Client: The target is a SnoaL-like domain-containing protein from Actinomycetes.

Target sequence: MTSGDLATRYLTEVSNERDPERRRKAIEGLFDEAIRYVDQDGPVDGREAFIRRIDDLAALMGPATLFSLKRPAQGVDDLLVFHWQLGTPDDDPVLGGSDVAIVRNGRITRLYAVLD

Starting minibinder: MKREKLSREELREIVKDIAAKPSITLLIILMRYYDVTVDEIREVLEELEKEGEAEEEVAELFRKVLDHYEN

Here is the predicted structure of the unmutated complex.
């Protein structure tokens, strides 16, 4: 399992997943129990706080929105970097961003998100 | 992708929710994802503040963010 697989799975199984229970299960499989997530609103620690932050983001966006990679994810050692966009392949994206993650034992332990 | 349009009533409810559990991230997403202007958001925020539906400190913080993203 490669670092690129984790980025794709995160976007597909978490960011694009609209069913909260499936999203929660995906987070439990992809993220460490002690995940530290950081964005413009500061850090949250642990899966429950992370799930709440993701739920809030999902609630603002409509059901037709899809996250995708702008380009293949990149990694070195335990560092994973990926760039995403929100939209469809046929139109210009409405939102984009960059994430930096630390991966340990096949799970994300730290995730930093920066909006474009 | 065409940015989604909002009625004034819809915008008001979104801004109210974002201000109640204040989030800079969600405010940025609102500005980028929806077809709204910074001025429209300012007007709604002012209305909410006058009505006691948004805390003064939160409204001040959000105005600083909106100033940064003004076209």
């Amino acid at each position: 399992m490669t670092s690129g697989d984790l980025a794709t799975r995160y976007l597909t199984e978490v960011s694009n997943e609209r069913d909260p229970e499936r999203r929660r299960k995906a987070i439990e499989g992809l993220f460490d129990e002690a995940i530290r997530y950081v964005d413009q609103d500061g850090p949250v620690d642990g899966r429950e706080a992370f799930i709440r932050r993701i739920d809030d983001l999902a609630a603002l966006m409509g059901p037709a929105t899809l996250f995708s990679l702008k380009r293949p994810a990149q990694g070195v050692d335990d560092l994973l970097v990926f760039h995403w966009q929100l939209g469809t392949p046929d139109d210009d994206p409405v939102l984009g961003g960059s994430d930096v993650a630390i991966v340990r034992n096949g799970r994300i332990t730290r995730l930093y998100a920066v909006l474009d | 992708m065409k940015r989604e349009k909002l009625s004034r009533e819809e915008l008001r409810e979104i801004v109210k929710d974002i201000a109640a559990k204040p989030s800079i991230t969600l405010l940025i997403i609102l500005m980028r994802y929806y077809d709204v202007t910074v001025d429209e958001i300012r007007e709604v925020l002012e209305e909410l503040e006058k009505e006691g539906e948004a805390e003064e400190e939160v409204a001040e913080l959000f105005r600083k963010v909106l100033d940064h993203y003004e076209n």

Consultant: All structures and outcomes here are predicted, and none is measured.

Client: How would you characterise the impact of the binder mutation I24T on the bound state?

Consultant: The bound state is predicted to be destabilised. In the binder's second helix, I24 rests against target Q40 and hydrogen-bonds through its backbone to target D41. Threonine keeps that bond and adds others to both residues, but gives up the packing. Nonpolar contact may be worth more here than polar bonds that compete with water.

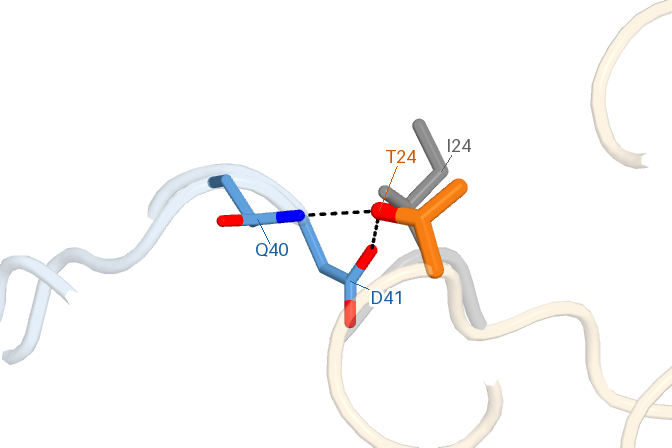
I24T beside target Q40 and D41, with the old side chain gray, the new one orange and target residues blue. Dashes in these pictures mark polar contacts in a single prediction; a bond that most other predictions lack is treated as absent in the text.

Client: Does the R3I+I28M variant bind less or more avidly than the best design so far?

Consultant: Less avidly, by prediction. Originally, R3 in the binder's opening loop lies against target V94, and I28 in the second helix against target L115. The variant cannot be placed reliably on the target, so neither new contacts nor blame can be assigned.

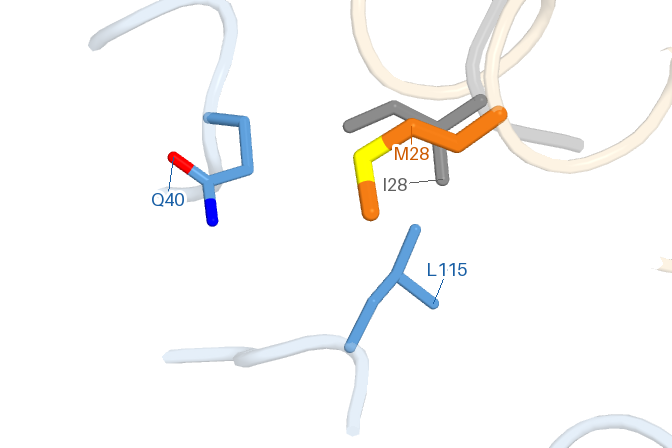
I28M with target Q40 and L115.

Client: Does S23T+L26M compromise binding?

Consultant: Yes, it is predicted to compromise it severely. S23, just before the second helix, hydrogen-bonds to target D41, while L26 nestles against target D56, L57 and L60. An added methyl or a longer, floppier chain could disturb that fit, but the variant's pose is too uncertain to tell.

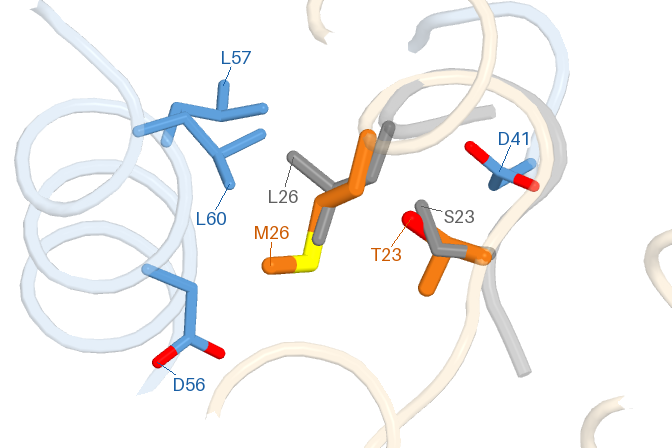
S23T and L26M with target D41, D56, L57 and L60.

Client: Quick sanity check on M1H: gain, loss, or wash?

Consultant: A predicted wash, so M1 stays. Methionine touches target D91 and V94, with a backbone hydrogen bond to D91. Histidine leans on target D92 instead, and binder R3 loses contact with target V94. This end of the chain seems to tolerate rearrangement.

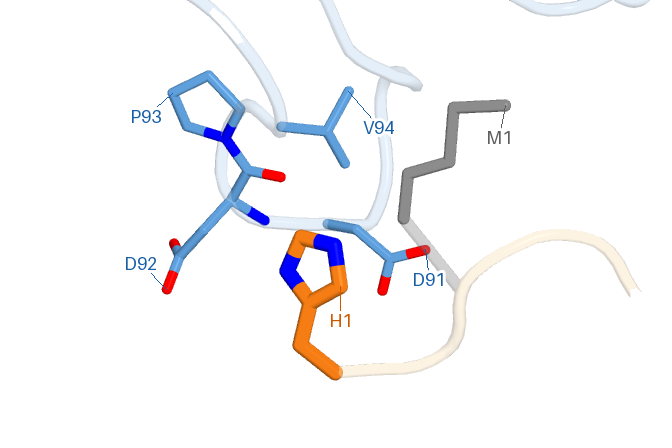
M1H with target D91, D92, P93 and V94, the old binder laid onto the new pose.

Client: What does R3S+L30I do to the bound state?

Consultant: It destabilises the modelled complex. Serine shortens the side chain that reached target V94, and isoleucine puts a branch near the helix backbone where L30 grazed target L60. With no dependable pose for the variant, the cause remains open.

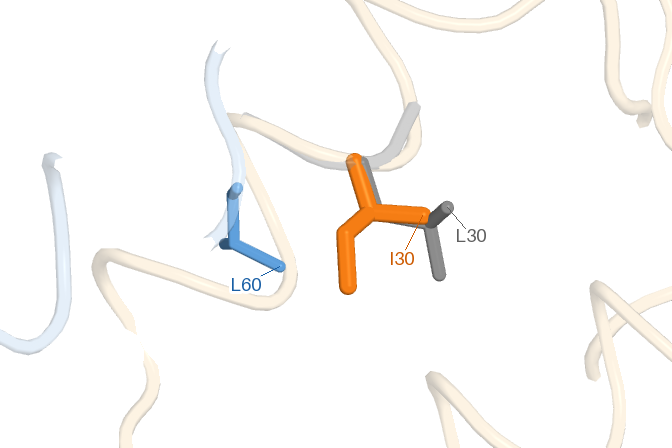
L30I with target L60.

Client: Would L26V+R32N bind less or more avidly than the best design so far?

Consultant: Less avidly, the prediction says. Both mutations shorten side chains on the second helix: L26 meets target D56, L57 and L60, and R32 lies along target L95. Lost reach is a plausible reason, though the new arrangement is too uncertain to confirm it.

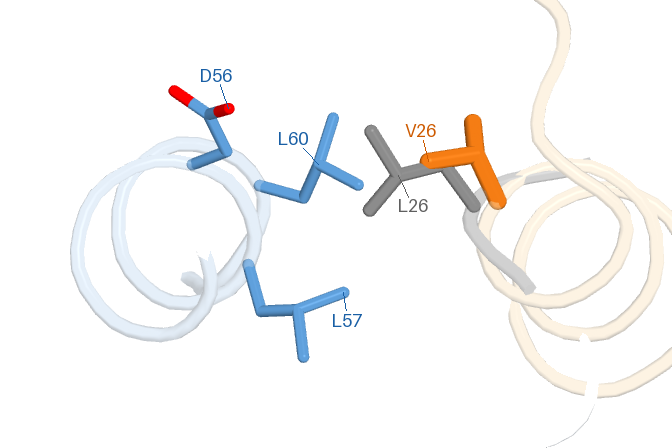
L26V with target D56, L57 and L60.

Client: Does I14K compromise binding?

Consultant: No, it is a predicted improvement, and this variant becomes the best design so far. Position 14, in the first helix, only brushes target L60 with either side chain. Elsewhere, binder Y33 gains a hydrogen bond to target T65. That bond also appeared with I24T, which fared worse, so the contacts do not really explain the gain.

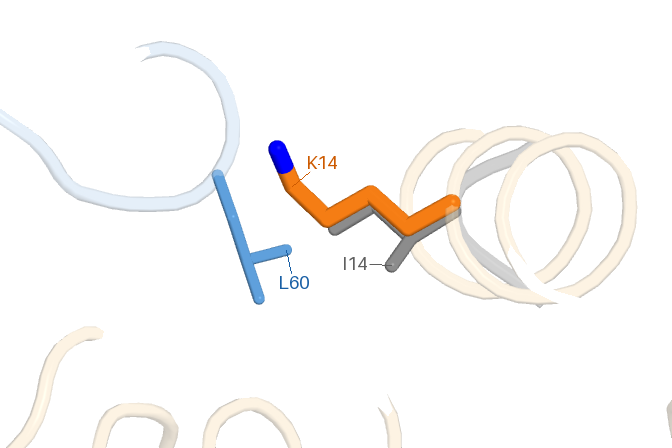
I14K with target L60.

Client: And R3K: gain, loss, or wash?

Consultant: A predicted loss. Arginine lies against target V94, whereas lysine hardly reaches it, and binder M1 picks up contact with target G87. The charge is unchanged, so arginine's length or flat guanidinium group may matter. Lost V94 contact is unlikely to be the whole story, since M1H shed it without penalty.

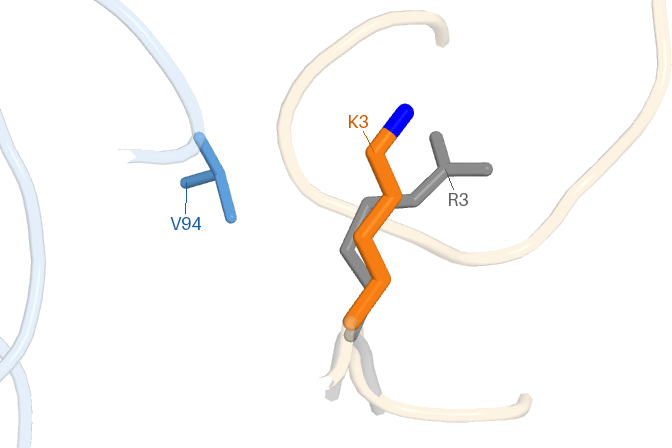
R3K with target V94.

Client: How does I24V+I28M affect the bound state?

Consultant: It is predicted to stabilise it, and both mutations are carried forward. Unlike threonine, V24 preserves the packing against target Q40, along with the backbone bond to target D41. The longer M28 spans target Q40 and L115, where isoleucine met only L115. Binder T25 also gains a hydrogen bond to the target's Q40 backbone, while binder K21 and I29 settle against target D56 and L115, respectively. The fit looks snugger, but neither mutation can take sole credit.

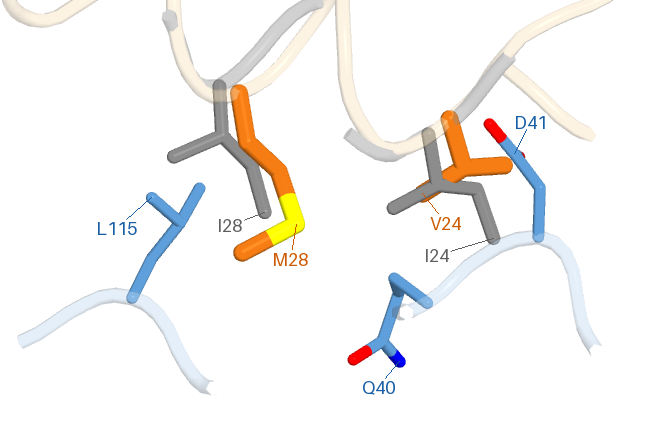
I24V and I28M with target Q40, D41 and L115.

Client: Does R3S+I29V bind less or more avidly than the best design so far?

Consultant: Far less avidly, in the model. Position 3 only skims target V94, before and after. In the second helix, I29 fills a hydrophobic patch of target L60, M61, L95 and L115, whereas V29 meets only target L57 and L60. Binder T25 also loses its packing against target D39 and its bond to the Q40 backbone. The helix seems less well seated, and either mutation could be responsible.

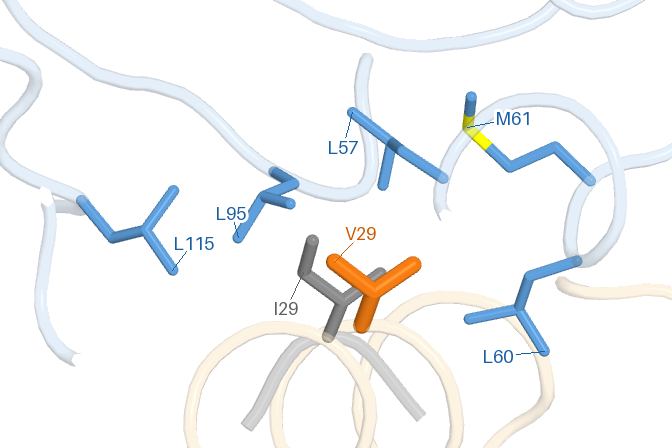
I29V with target L57, L60, M61, L95 and L115.

Client: Does Y33F compromise binding?

Consultant: Yes, predicted binding suffers. At the end of the second helix, Y33 sits among target M61, T65, L86 and V94, hydrogen-bonding to T65 and the G62 backbone. Phenylalanine keeps the ring contacts but loses those bonds, and binder I29 slips off target L115. Only the hydroxyl is removed, which suggests that it helps anchor the ring.

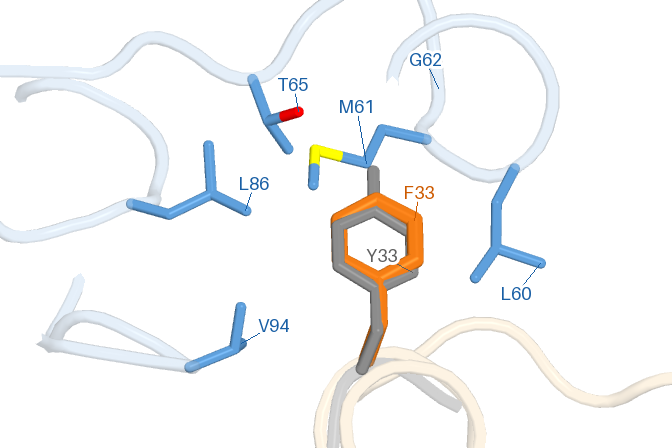
Y33F with target L60, M61, G62, T65, L86 and V94.

Client: Quick check on P22K+I29V: gain, loss, or wash?

Consultant: A predicted gain, making this the best design so far. Position 22, in the loop between the first two helices, is only marginally in touch with target D41 either way. V29 gives up target L115 but retains L60, M61 and L95, and binder I18 now reaches target L60. Lysine might suit the acidic surroundings or relax the loop, although it forms no salt bridge. Valine is evidently acceptable here, which casts suspicion on R3S in the earlier pairing.

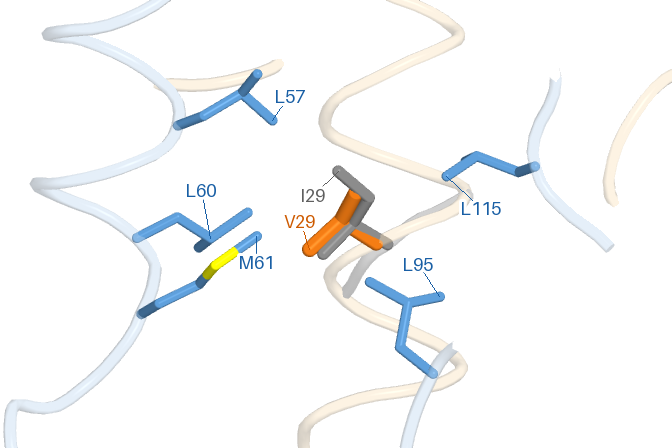
I29V with target L57, L60, M61, L95 and L115.

Client: How would you characterise the impact of T25Y+L26Y on the bound state?

Consultant: It is strongly destabilised in the prediction. The small T25 hydrogen-bonds to target D39, D41 and the Q40 backbone. Y25 retains only its own backbone bond to D41, while spreading over target D39, Q40, L57 and L115. Y26 bonds to target R53 and D56 but abandons the leucine's contact with L60. The new contacts apparently cannot replace a compact polar network and a close hydrophobic fit.

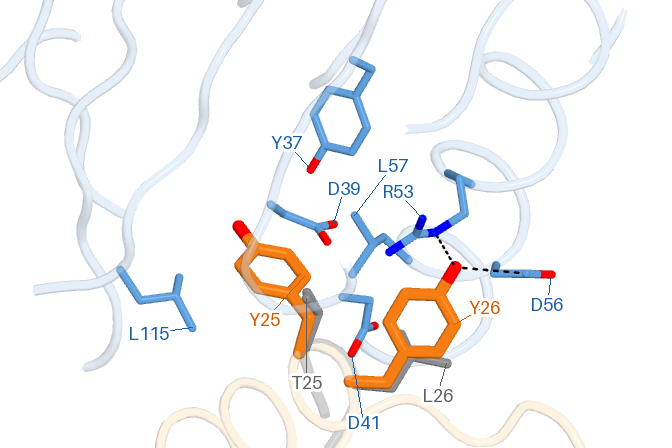
T25Y and L26Y with target Y37, D39, D41, R53, D56, L57 and L115.

Client: Is K21E+R32N a less or more avid binder than the best design so far?

Consultant: It is expected to be much less avid. K21, at the end of the first helix, forms a salt bridge with target D56. Glutamate pairs with target R52 instead, but brings a negative charge close to D56. N32 still touches target L95 but loses arginine's hydrogen bond to the target's D116 backbone. Both mutations remove positive charge facing an acidic surface, so both may contribute.

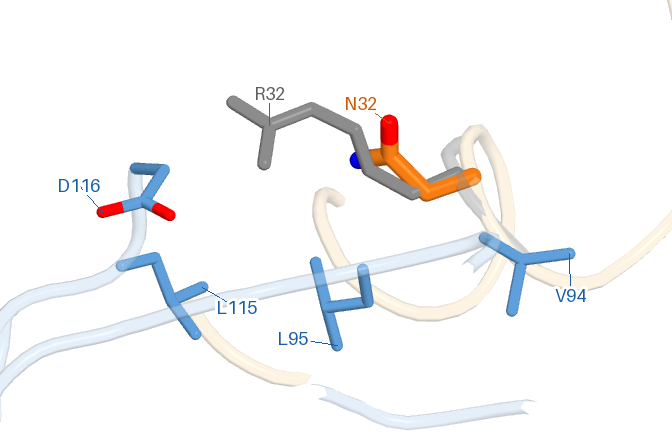
R32N with target V94, L95, L115 and D116.

Client: Does L26W+Y33F compromise binding?

Consultant: Yes, heavily, according to the prediction. Y33F removes the hydroxyl that bonds to target G62 and T65, already costly by itself. Tryptophan may also be too bulky for the leucine's place against target D56, L57 and L60, but there is no trustworthy pose to check.

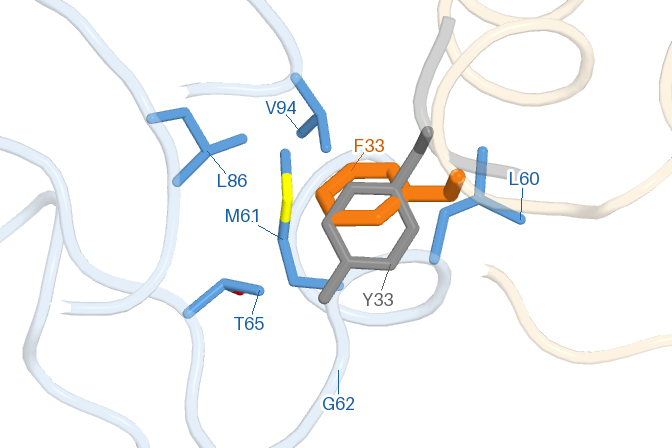
Y33F with target L60, M61, G62, T65, L86 and V94.

Client: M1H+K21V: gain, loss, or wash?

Consultant: A computed loss. M1 now touches target T65, T88, D91 and V94 and shares a backbone hydrogen bond with D92, while histidine merely rests on D92. V21 is left at the fringe of target D56, without the salt bridge. Since M1H alone was neutral, K21V is the likelier cause, though that comparison involved an earlier design with different M1 contacts.

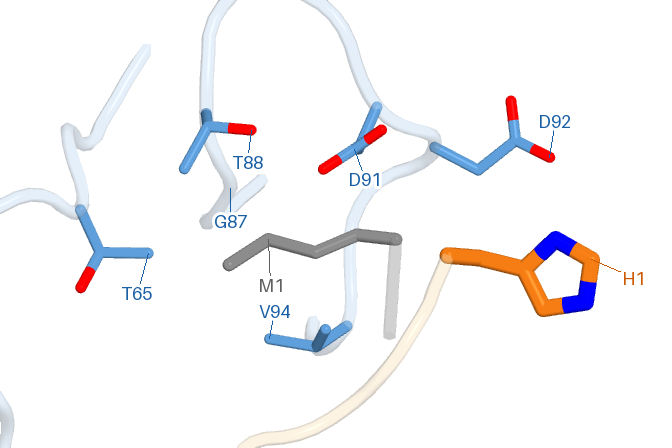
M1H with target T65, G87, T88, D91, D92 and V94.

Client: What is the impact of L30F+R32E on the bound state?

Consultant: A large predicted destabilisation. F30 contacts target L60 just as leucine does, finding no new partner. E32 stays against target L95 but loses the bond to the D116 backbone and puts negative charge near that acidic residue. Binder T25 also loses its bonds to target D39 and Q40. Charge reversal is a plausible cause, though the larger ring could contribute.

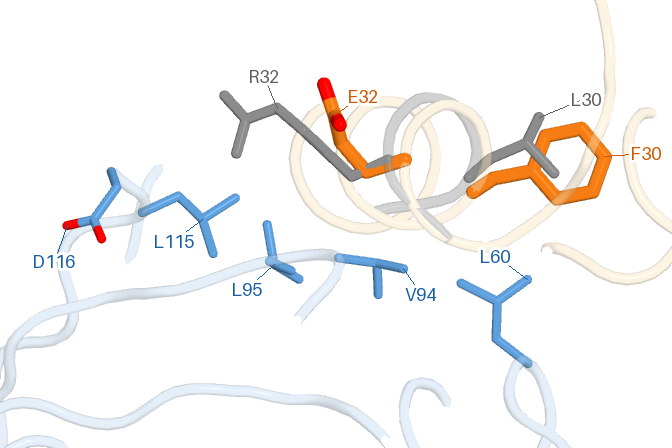
L30F and R32E with target L60, V94, L95, L115 and D116.

Client: Does V29L+R32Y bind less or more avidly than the best design so far?

Consultant: Much less avidly, as modelled. L29 keeps target L60 and L95 but trades M61 for L115. Y32 lies against target L95, yet lacks arginine's charge and its bond to the D116 backbone. Binder I18 also lets go of target L60. Every variant replacing R32 fares worse, which points to the arginine, although it is never changed alone.

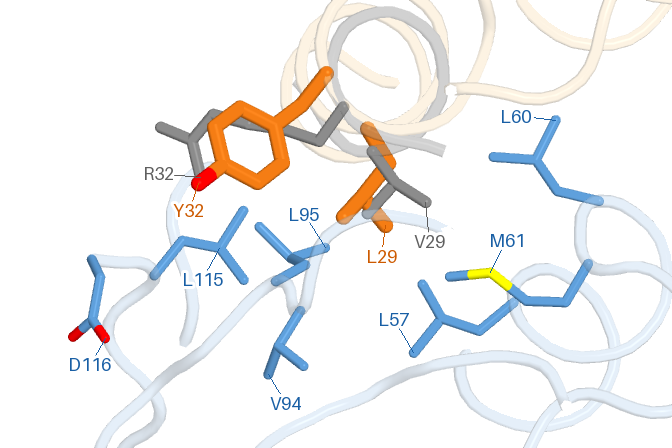
V29L and R32Y with target L57, L60, M61, V94, L95, L115 and D116.

Client: Which design is best overall?

Consultant: The one carrying I14K+P22K+I24V+I28M+I29V. It is predicted to bind far better than the starting design, with a confidently modelled interface.

Final sequence: MKREKLSREELREKVKDIAAKKSVTLLMVLMRYYDVTVDEIREVLEELEKEGEAEEEVAELFRKVLDHYEN

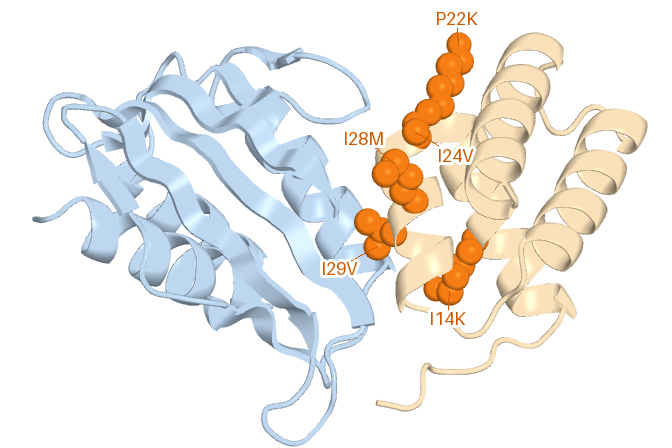
The whole final complex, with the target pale blue, the binder pale orange and side chains that differ from the start as orange spheres.

Client: What does this target want from a binder?

Consultant: The predictions favor a helix that lays moderately sized hydrophobic side chains across target L57, L60, M61, L95 and L115. In the binder, that means leucine at 26 and 30, methionine at 28 and valine or isoleucine at 29, with I18 and Y34 also covering target L60. At one end, S23 and T25 supply small hydroxyl-bearing side chains for the target's D39 to D41 loop, beside a nonpolar residue at 24. At the other, Y33 provides both a ring for packing and a hydroxyl for target G62 and T65.

Around this core, the predictions favor positive charge: K21 for target D56, R32 for the target's D116 backbone, and arginine specifically at 3. Lysines at 14 and 22 belong to improved variants without a clear contact to explain why.

They disfavor threonine at 24, lysine at 3 and phenylalanine at 33, each seen in isolation. Acidic residues at 21 or 32, aromatics at 25, 26 or 30, and other replacements for L26 or R32 also look best avoided, though that evidence comes from paired mutations.